# Tuning a nanobody against a Methanospirillum transcriptional regulator

The target is a transcriptional regulator from Methanospirillum, or possibly one domain of it.

Target sequence: MRKDDFLEIIHATADLNSQTVSLIRIMILWALNDVSPDGVTARHLKGALQVHEGSLYSNLDALERMGYIQSQMTRFESKEIKMYTITPAGLEEWKKLSRWFQMITRCHEDGQ

Starting nanobody, numbered sequentially along the chain: QVQLQESGGGLVQAGGSLRLSCTYSGQISSWYTMGWFRQAPGKERETVATIFLVDGDTQYADAVKGRFTISRDNAKDTVYLEMNSLKPEDTAVYYCASNRGYRIGTGYSNWGQGTQVTVSS

Predicted complex (target, then binder):
Amino acid sequence: MRKDDFLEIIHATADLNSQTVSLIRIMILWALNDVSPDGVTARHLKGALQVHEGSLYSNLDALERMGYIQSQMTRFESKEIKMYTITPAGLEEWKKLSRWFQMITRCHEDGQ
Amino acid sequence: QVQLQESGGGLVQAGGSLRLSCTYSGQISSWYTMGWFRQAPGKERETVATIFLVDGDTQYADAVKGRFTISRDNAKDTVYLEMNSLKPEDTAVYYCASNRGYRIGTGYSNWGQGTQVTVSS
């Protein structure tokens, strides 16, 4: 690992919001970034991520309180459906997370 | 980009059945919603049925519930619409469409060219 890479990783780590660094929160941000600017429902996330319902909702609430995701009610026919989308702040935090993952797992140009 | 090709339309008597197929090519992730939509002459395009590919979750317009079934075959990159107990009111051009993420309404990003379904009384 080059000296510049080491310092870059340390600075990138310090720039993350550590409250987003959990498996379920990372997976929620990953999913909502992938579908952005559209969204999905909590039911879709539960099925896709294969997570327990109570854990999913508590983490959706946490990410929403952080301002990284938002929810909106929409209608299909006479049914109301709650949709989750990633916010601009969430997209920015996901970019930091994604860059951080790339830095600690990247293929080395110099072989180390 | 996603390319969509519908097939299976035609003329059928009231009470009859048809199966529409939509074959898709290009990059499609599990997070895509596929859907069948229809437009009768002089009417706006409306949702018939949708399927969210990651978990198979489906939605149906009230007018087709119990009569139509949307399904998928991931091995053949195909989505189907099985239409039973067809009525003259089901006469329309049927479109397959896809969108990244779950989408409500008719604002999908990719559309097929449509296939005519005509139900005679």

All structures and binding outcomes here are computed predictions, not measured results.

## 1. What does trimming I104 to valine do?

I104V, in the nanobody's CDR3 loop, is strongly favored by the calculation. Isoleucine rests against the target's T74, F76 and I81. Valine, one carbon smaller, keeps T74 and F76 but lets go of I81, while the binder's W31 picks up target L49. The shorter side chain may let the nanobody settle more comfortably, though the contacts hardly explain so large a gain. This mutant becomes the parent for further substitutions.

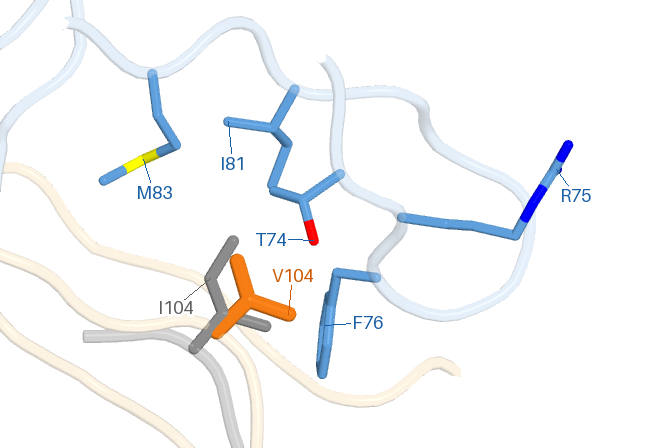
I104V, with the old side chain in gray, the new one in orange, and target residues including T74, F76 and I81 in blue. These views use one predicted model apiece and draw its polar contacts as dashes; the text counts only contacts that most of the models share.

## 2. Can arginine stand in for Y102?

The calculation strongly disfavors Y102R in CDR3. The parent's tyrosine lies against target T41, H44, I81 and M83, and its backbone hydrogen-bonds to that of target G39. The mutant cannot be placed reliably on the target. A flexible, charged chain is probably a poor replacement for a flat ring here.

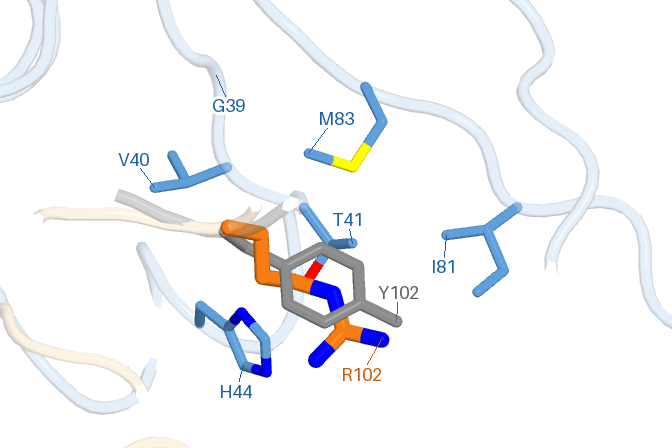
Y102R beside target G39, T41, H44, I81 and M83.

## 3. Does the charge at position 55 matter?

D55K reverses a charge in CDR2 and comes out about even, so the parent stays. Either side chain touches target G47, and the binder's R100 loses its contact with target V35. Charge at position 55 seems to count for little.

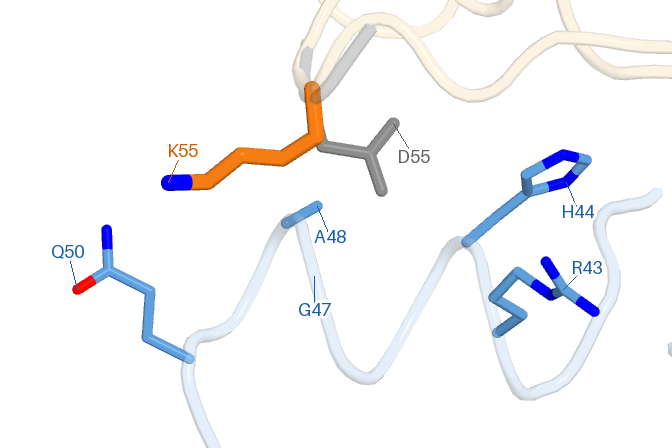
D55K near target R43, H44, G47, A48 and Q50.

## 4. What if Y102 loses its hydroxyl?

Y102F is disfavored. Phenylalanine preserves the backbone hydrogen bond to target G39 and still meets H44, I81 and M83, but no longer reaches T41. The binder's D55 also parts from target G47. The hydroxyl may help this CDR3 ring fit a site that is partly polar.

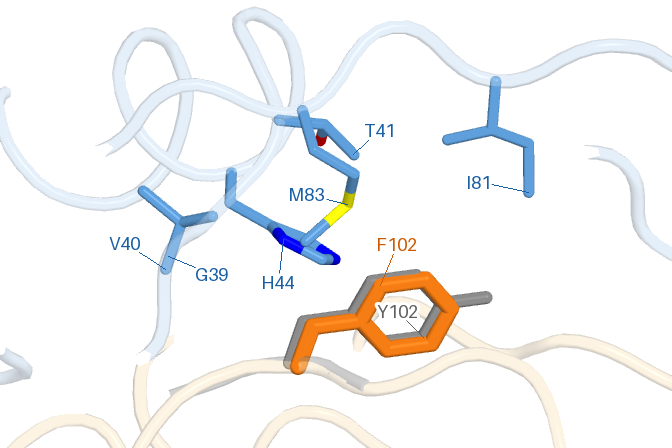
Y102F among target G39, T41, H44, I81 and M83.

## 5. How does threonine fare in place of F52?

The calculation disfavors F52T in CDR2. Phenylalanine spans target V40 and H44, whereas threonine reaches only H44. Elsewhere, binder W31 loses target W30 and L49, and binder D55 loses target G47. The large nonpolar ring may therefore help seat neighboring parts of the interface.

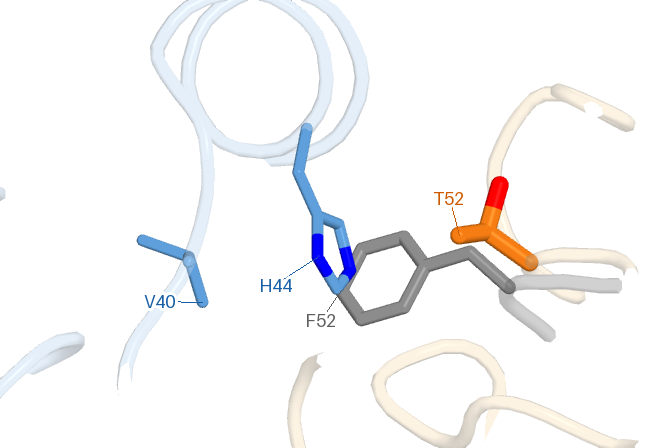
F52T with target V40 and H44.

## 6. What happens with tyrosine at position 103?

R103Y, in CDR3, is heavily disfavored. The parent's arginine forms a salt bridge with D38 in a target loop, and the mutant yields no trustworthy bound model. Tyrosine cannot supply the positive charge, which is a likely reason.

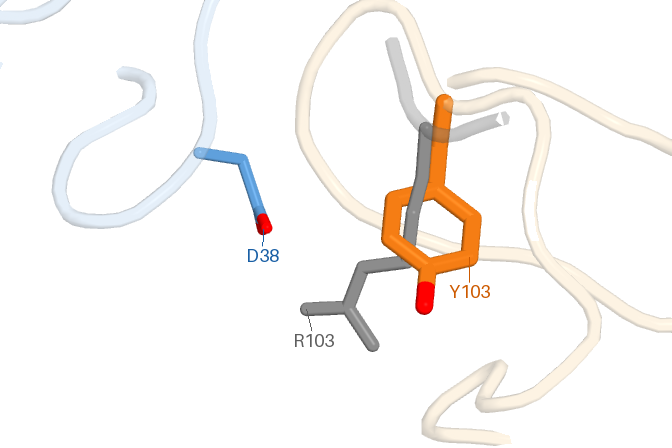
R103Y next to target D38.

## 7. And with proline at the same position?

R103P is also strongly disfavored. Proline only grazes target D38, and the salt bridge is gone. Binder V104 now touches D38 and makes a backbone hydrogen bond to it, but leaves target T74. Binder W31 loses target L49, and binder D62 its backbone hydrogen bond to target E77. Proline may distort CDR3, but what both replacements share is the missing charge.

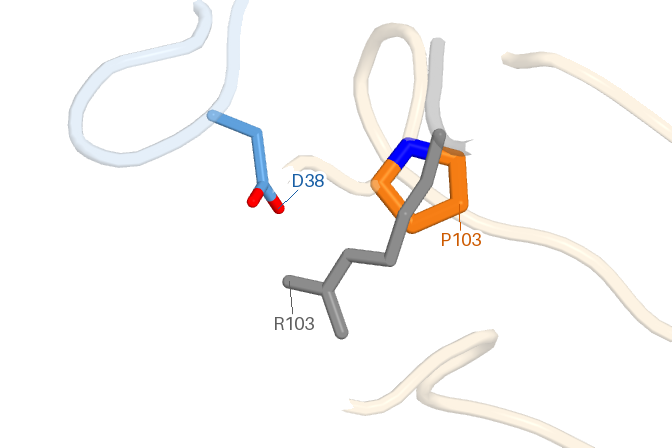
R103P next to target D38.

## 8. Can histidine's ring replace that of F52?

The calculation comes down firmly against F52H. Phenylalanine covers target V40 and H44, but with histidine no dependable arrangement emerges. An aromatic ring alone appears insufficient at this CDR2 position, perhaps because histidine's is smaller and more polar.

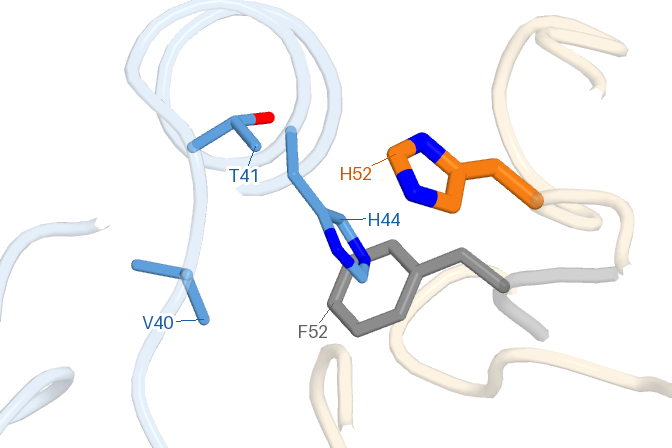
F52H beside target V40, T41 and H44.

## 9. What if position 52 has no side chain?

F52G is disfavored by a wide margin, and its placement on the target is uncertain. Glycine offers nothing to lay against target V40 and H44, and it may also make CDR2 more flexible.

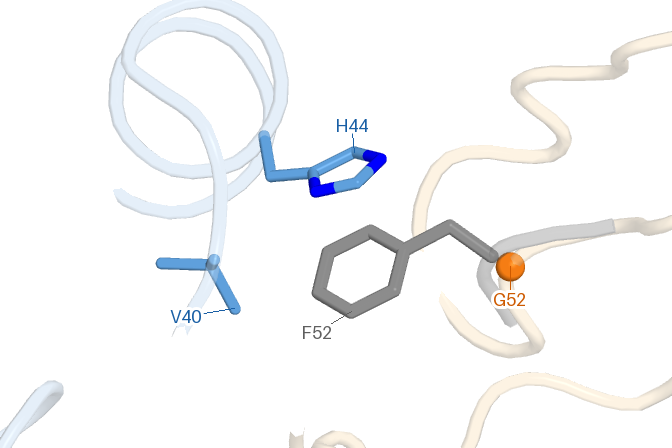
F52G laid onto the parent's pose, with target V40 and H44.

## 10. Is there room for glutamine at position 101?

The calculation strongly disfavors G101Q in CDR3. The parent's glycine just brushes target V35, V40 and G39. The mutant has no reliable model to inspect, but a side chain could crowd this close approach or disturb a backbone shape that glycine adopts easily.

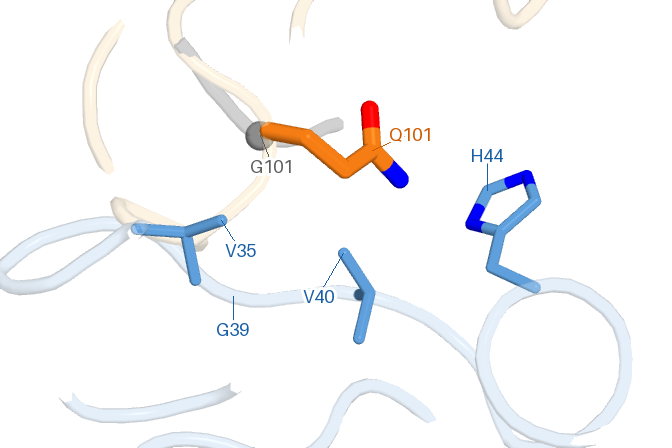
G101Q laid onto the parent's pose, with target V35, G39, V40 and H44.

## 11. Does asparagine suit position 52?

F52N is sharply disfavored, with no convincing complex to replace the one in which phenylalanine meets target V40 and H44. Threonine, histidine, glycine and asparagine all give up size and hydrophobic surface, suggesting that this spot in CDR2 needs nonpolar bulk.

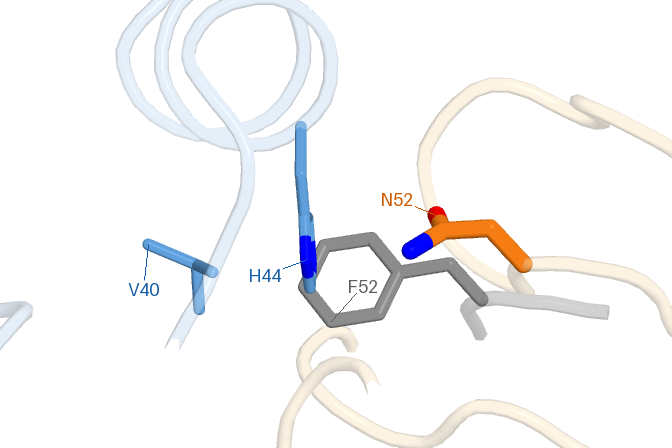
F52N with target V40 and H44.

## 12. What do Q59L and R100Y do together?

Q59L/R100Y is roughly neutral in the calculation and is not kept. In CDR2, leucine retains glutamine's contact with target F76 and adds K79 and I81. In CDR3, tyrosine touches and hydrogen-bonds to target D34, replacing arginine's salt bridge to D34 and contact with V35.

Elsewhere, binder W31 and Y102 gain target V40, W31 loses target W30 and L49, and binder D55 trades target G47 for a salt bridge to R43. Gains and losses may cancel, but the two substitutions cannot be judged separately.

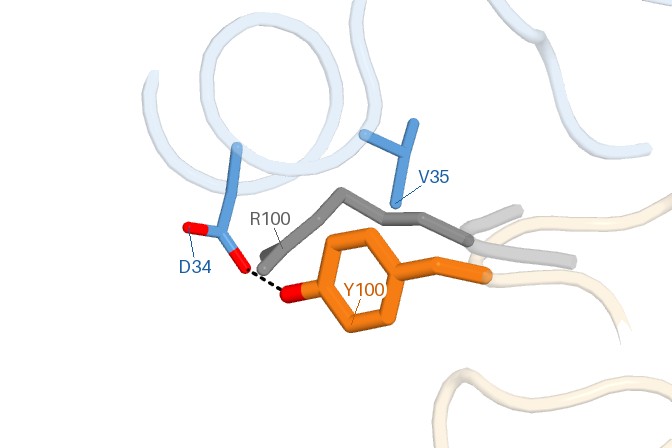
The R100Y substitution beside target D34 and V35.

## 13. How does pairing S29A with D57L turn out?

S29A/D57L is favored by the calculation and becomes the parent, with I104V retained. In CDR1, serine skims target D34, while alanine makes no lasting contact. In CDR2, leucine gives up aspartate's salt bridge to target R43 and hydrogen bond to H44, yet still nestles against both. Binder R103 adds packing against target D38.

Leucine may suit the hydrocarbon stem of R43 and the ring of H44 while avoiding the cost of stripping water from a charge. Neither substitution is tested alone, however, so the credit belongs to the pair.

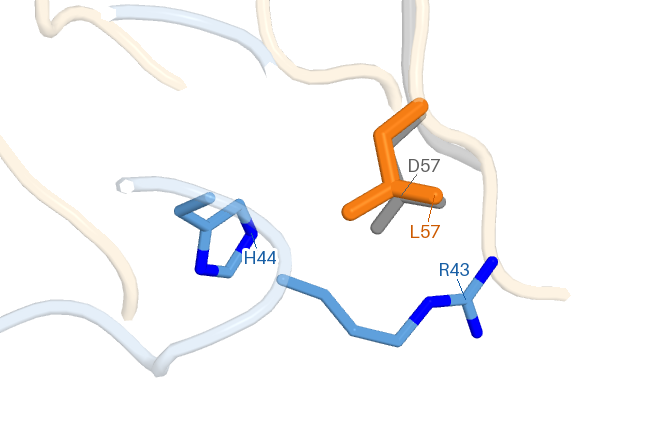
The D57L substitution beside target R43 and H44.

## 14. What comes of changing R100 and G101 at once?

The CDR3 mutant R100N/G101L is strongly disfavored. In the parent, R100 forms a salt bridge with target D34 and touches V35, while G101 sits lightly against target V35, G39 and V40. No dependable pose is found for the mutant. Losing glycine could be enough, as G101Q suggests, but the lost charge may contribute.

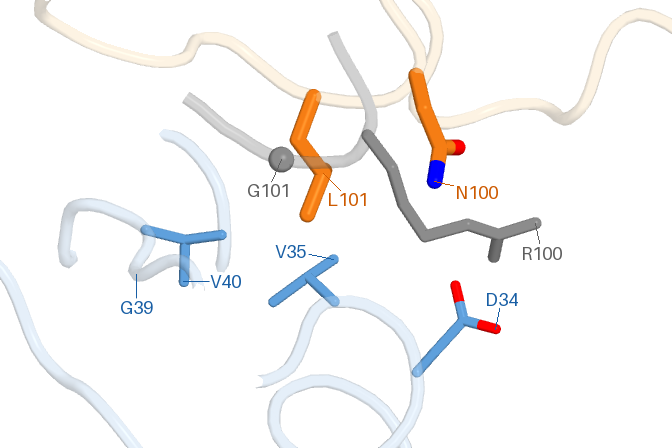
R100N/G101L near target D34, V35, G39 and V40.

## 15. Is threonine interchangeable with V104?

The calculation heavily disfavors V104T. Valine leans on T74 and F76 in a target strand, whereas the mutant's position is unresolved. Threonine has nearly the same shape, with a hydroxyl in place of a methyl group, so added polarity is the likely problem at this CDR3 site.

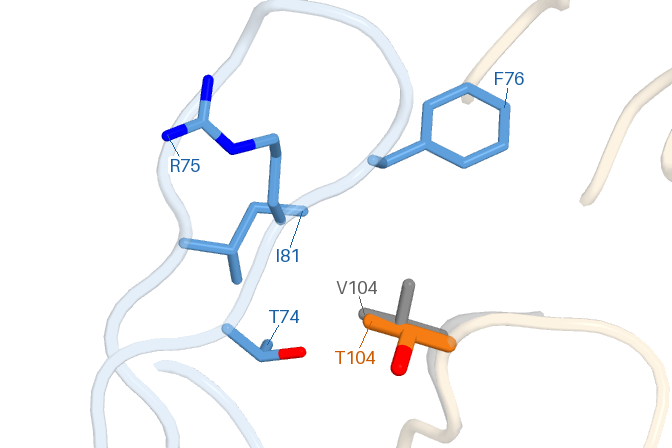
V104T laid onto the parent's pose, with target T74, R75, F76 and I81.

## 16. What does arginine do at position 57?

L57R, in CDR2, is disfavored. Leucine lies against target R43 and H44. Arginine keeps only R43 and brings its own positive charge close to it, while binder W31 loses target W30. Repulsion and reduced packing plausibly both play a part.

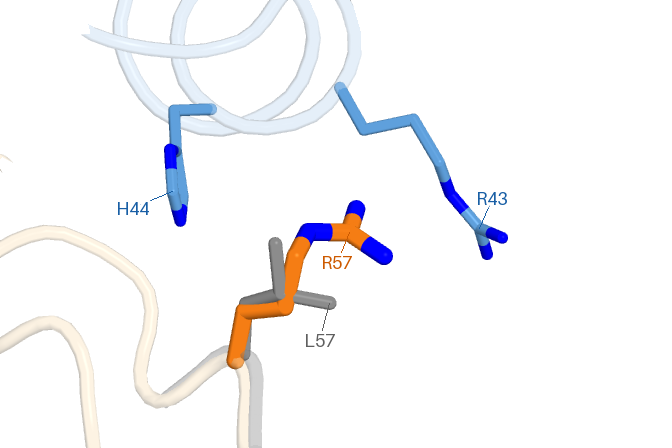
L57R with target R43 and H44.

## 17. How does a smaller ring fare at position 31?

W31F, in CDR1, is favored by the calculation and is kept. Tryptophan contacts target W30, A31, D34, V35, L45, A48 and L49, and phenylalanine holds all of these except L45 and L49. The smaller ring may fit this mostly nonpolar, helical surface with less strain, though the contacts alone do not explain the gain.

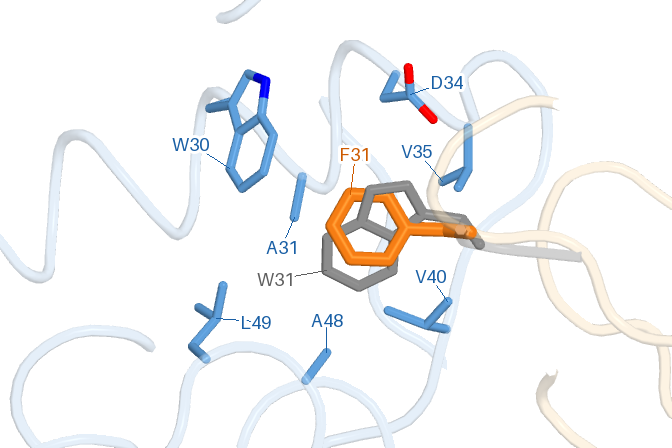
W31F among target W30, A31, D34, V35, A48 and L49.

## What does this target want from a binder?

The best design overall is S29A/W31F/D57L/I104V, which the calculation strongly favors over the starting nanobody and places confidently on the target.

Final sequence: QVQLQESGGGLVQAGGSLRLSCTYSGQIASFYTMGWFRQAPGKERETVATIFLVDGLTQYADAVKGRFTISRDNAKDTVYLEMNSLKPEDTAVYYCASNRGYRVGTGYSNWGQGTQVTVSS

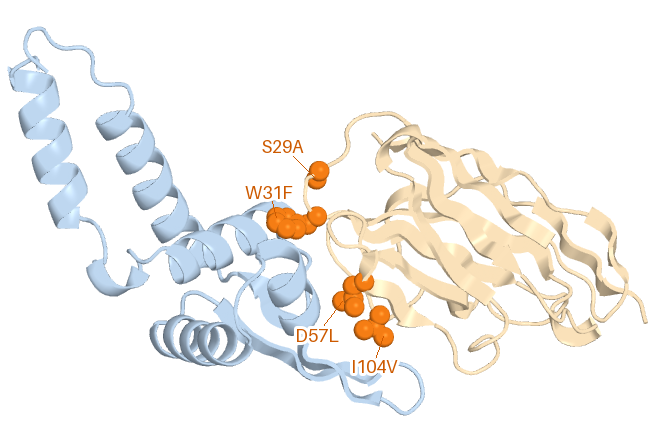
The final complex, with the target in pale blue, the binder in pale orange and the side chains of S29A/W31F/D57L/I104V as orange spheres.

The predictions favor nonpolar side chains sized to their sites. Binder F31 lies on the target's helices, F52 covers target V40 and H44, and V104 meets target T74 and F76. Trimming helps at binder positions 31 and 104 even though contacts are lost, while every smaller replacement tried for F52 is disfavored. Against target R43 and H44, binder L57 is favored, at least together with A29.

In CDR3, the predictions favor keeping glycine at 101, tyrosine with its hydroxyl at 102, and arginine at 103 to pair with target D38. Binder R100 forms a salt bridge with target D34, although tyrosine is tolerated there alongside Q59L, and position 55 accepts either charge.

For predicted binding, the changes to avoid are added polarity at binder positions 52 and 104, bulk at 101, loss of the ring at 102, loss of the charge at 103, and a positive charge at 57 facing the target's R43.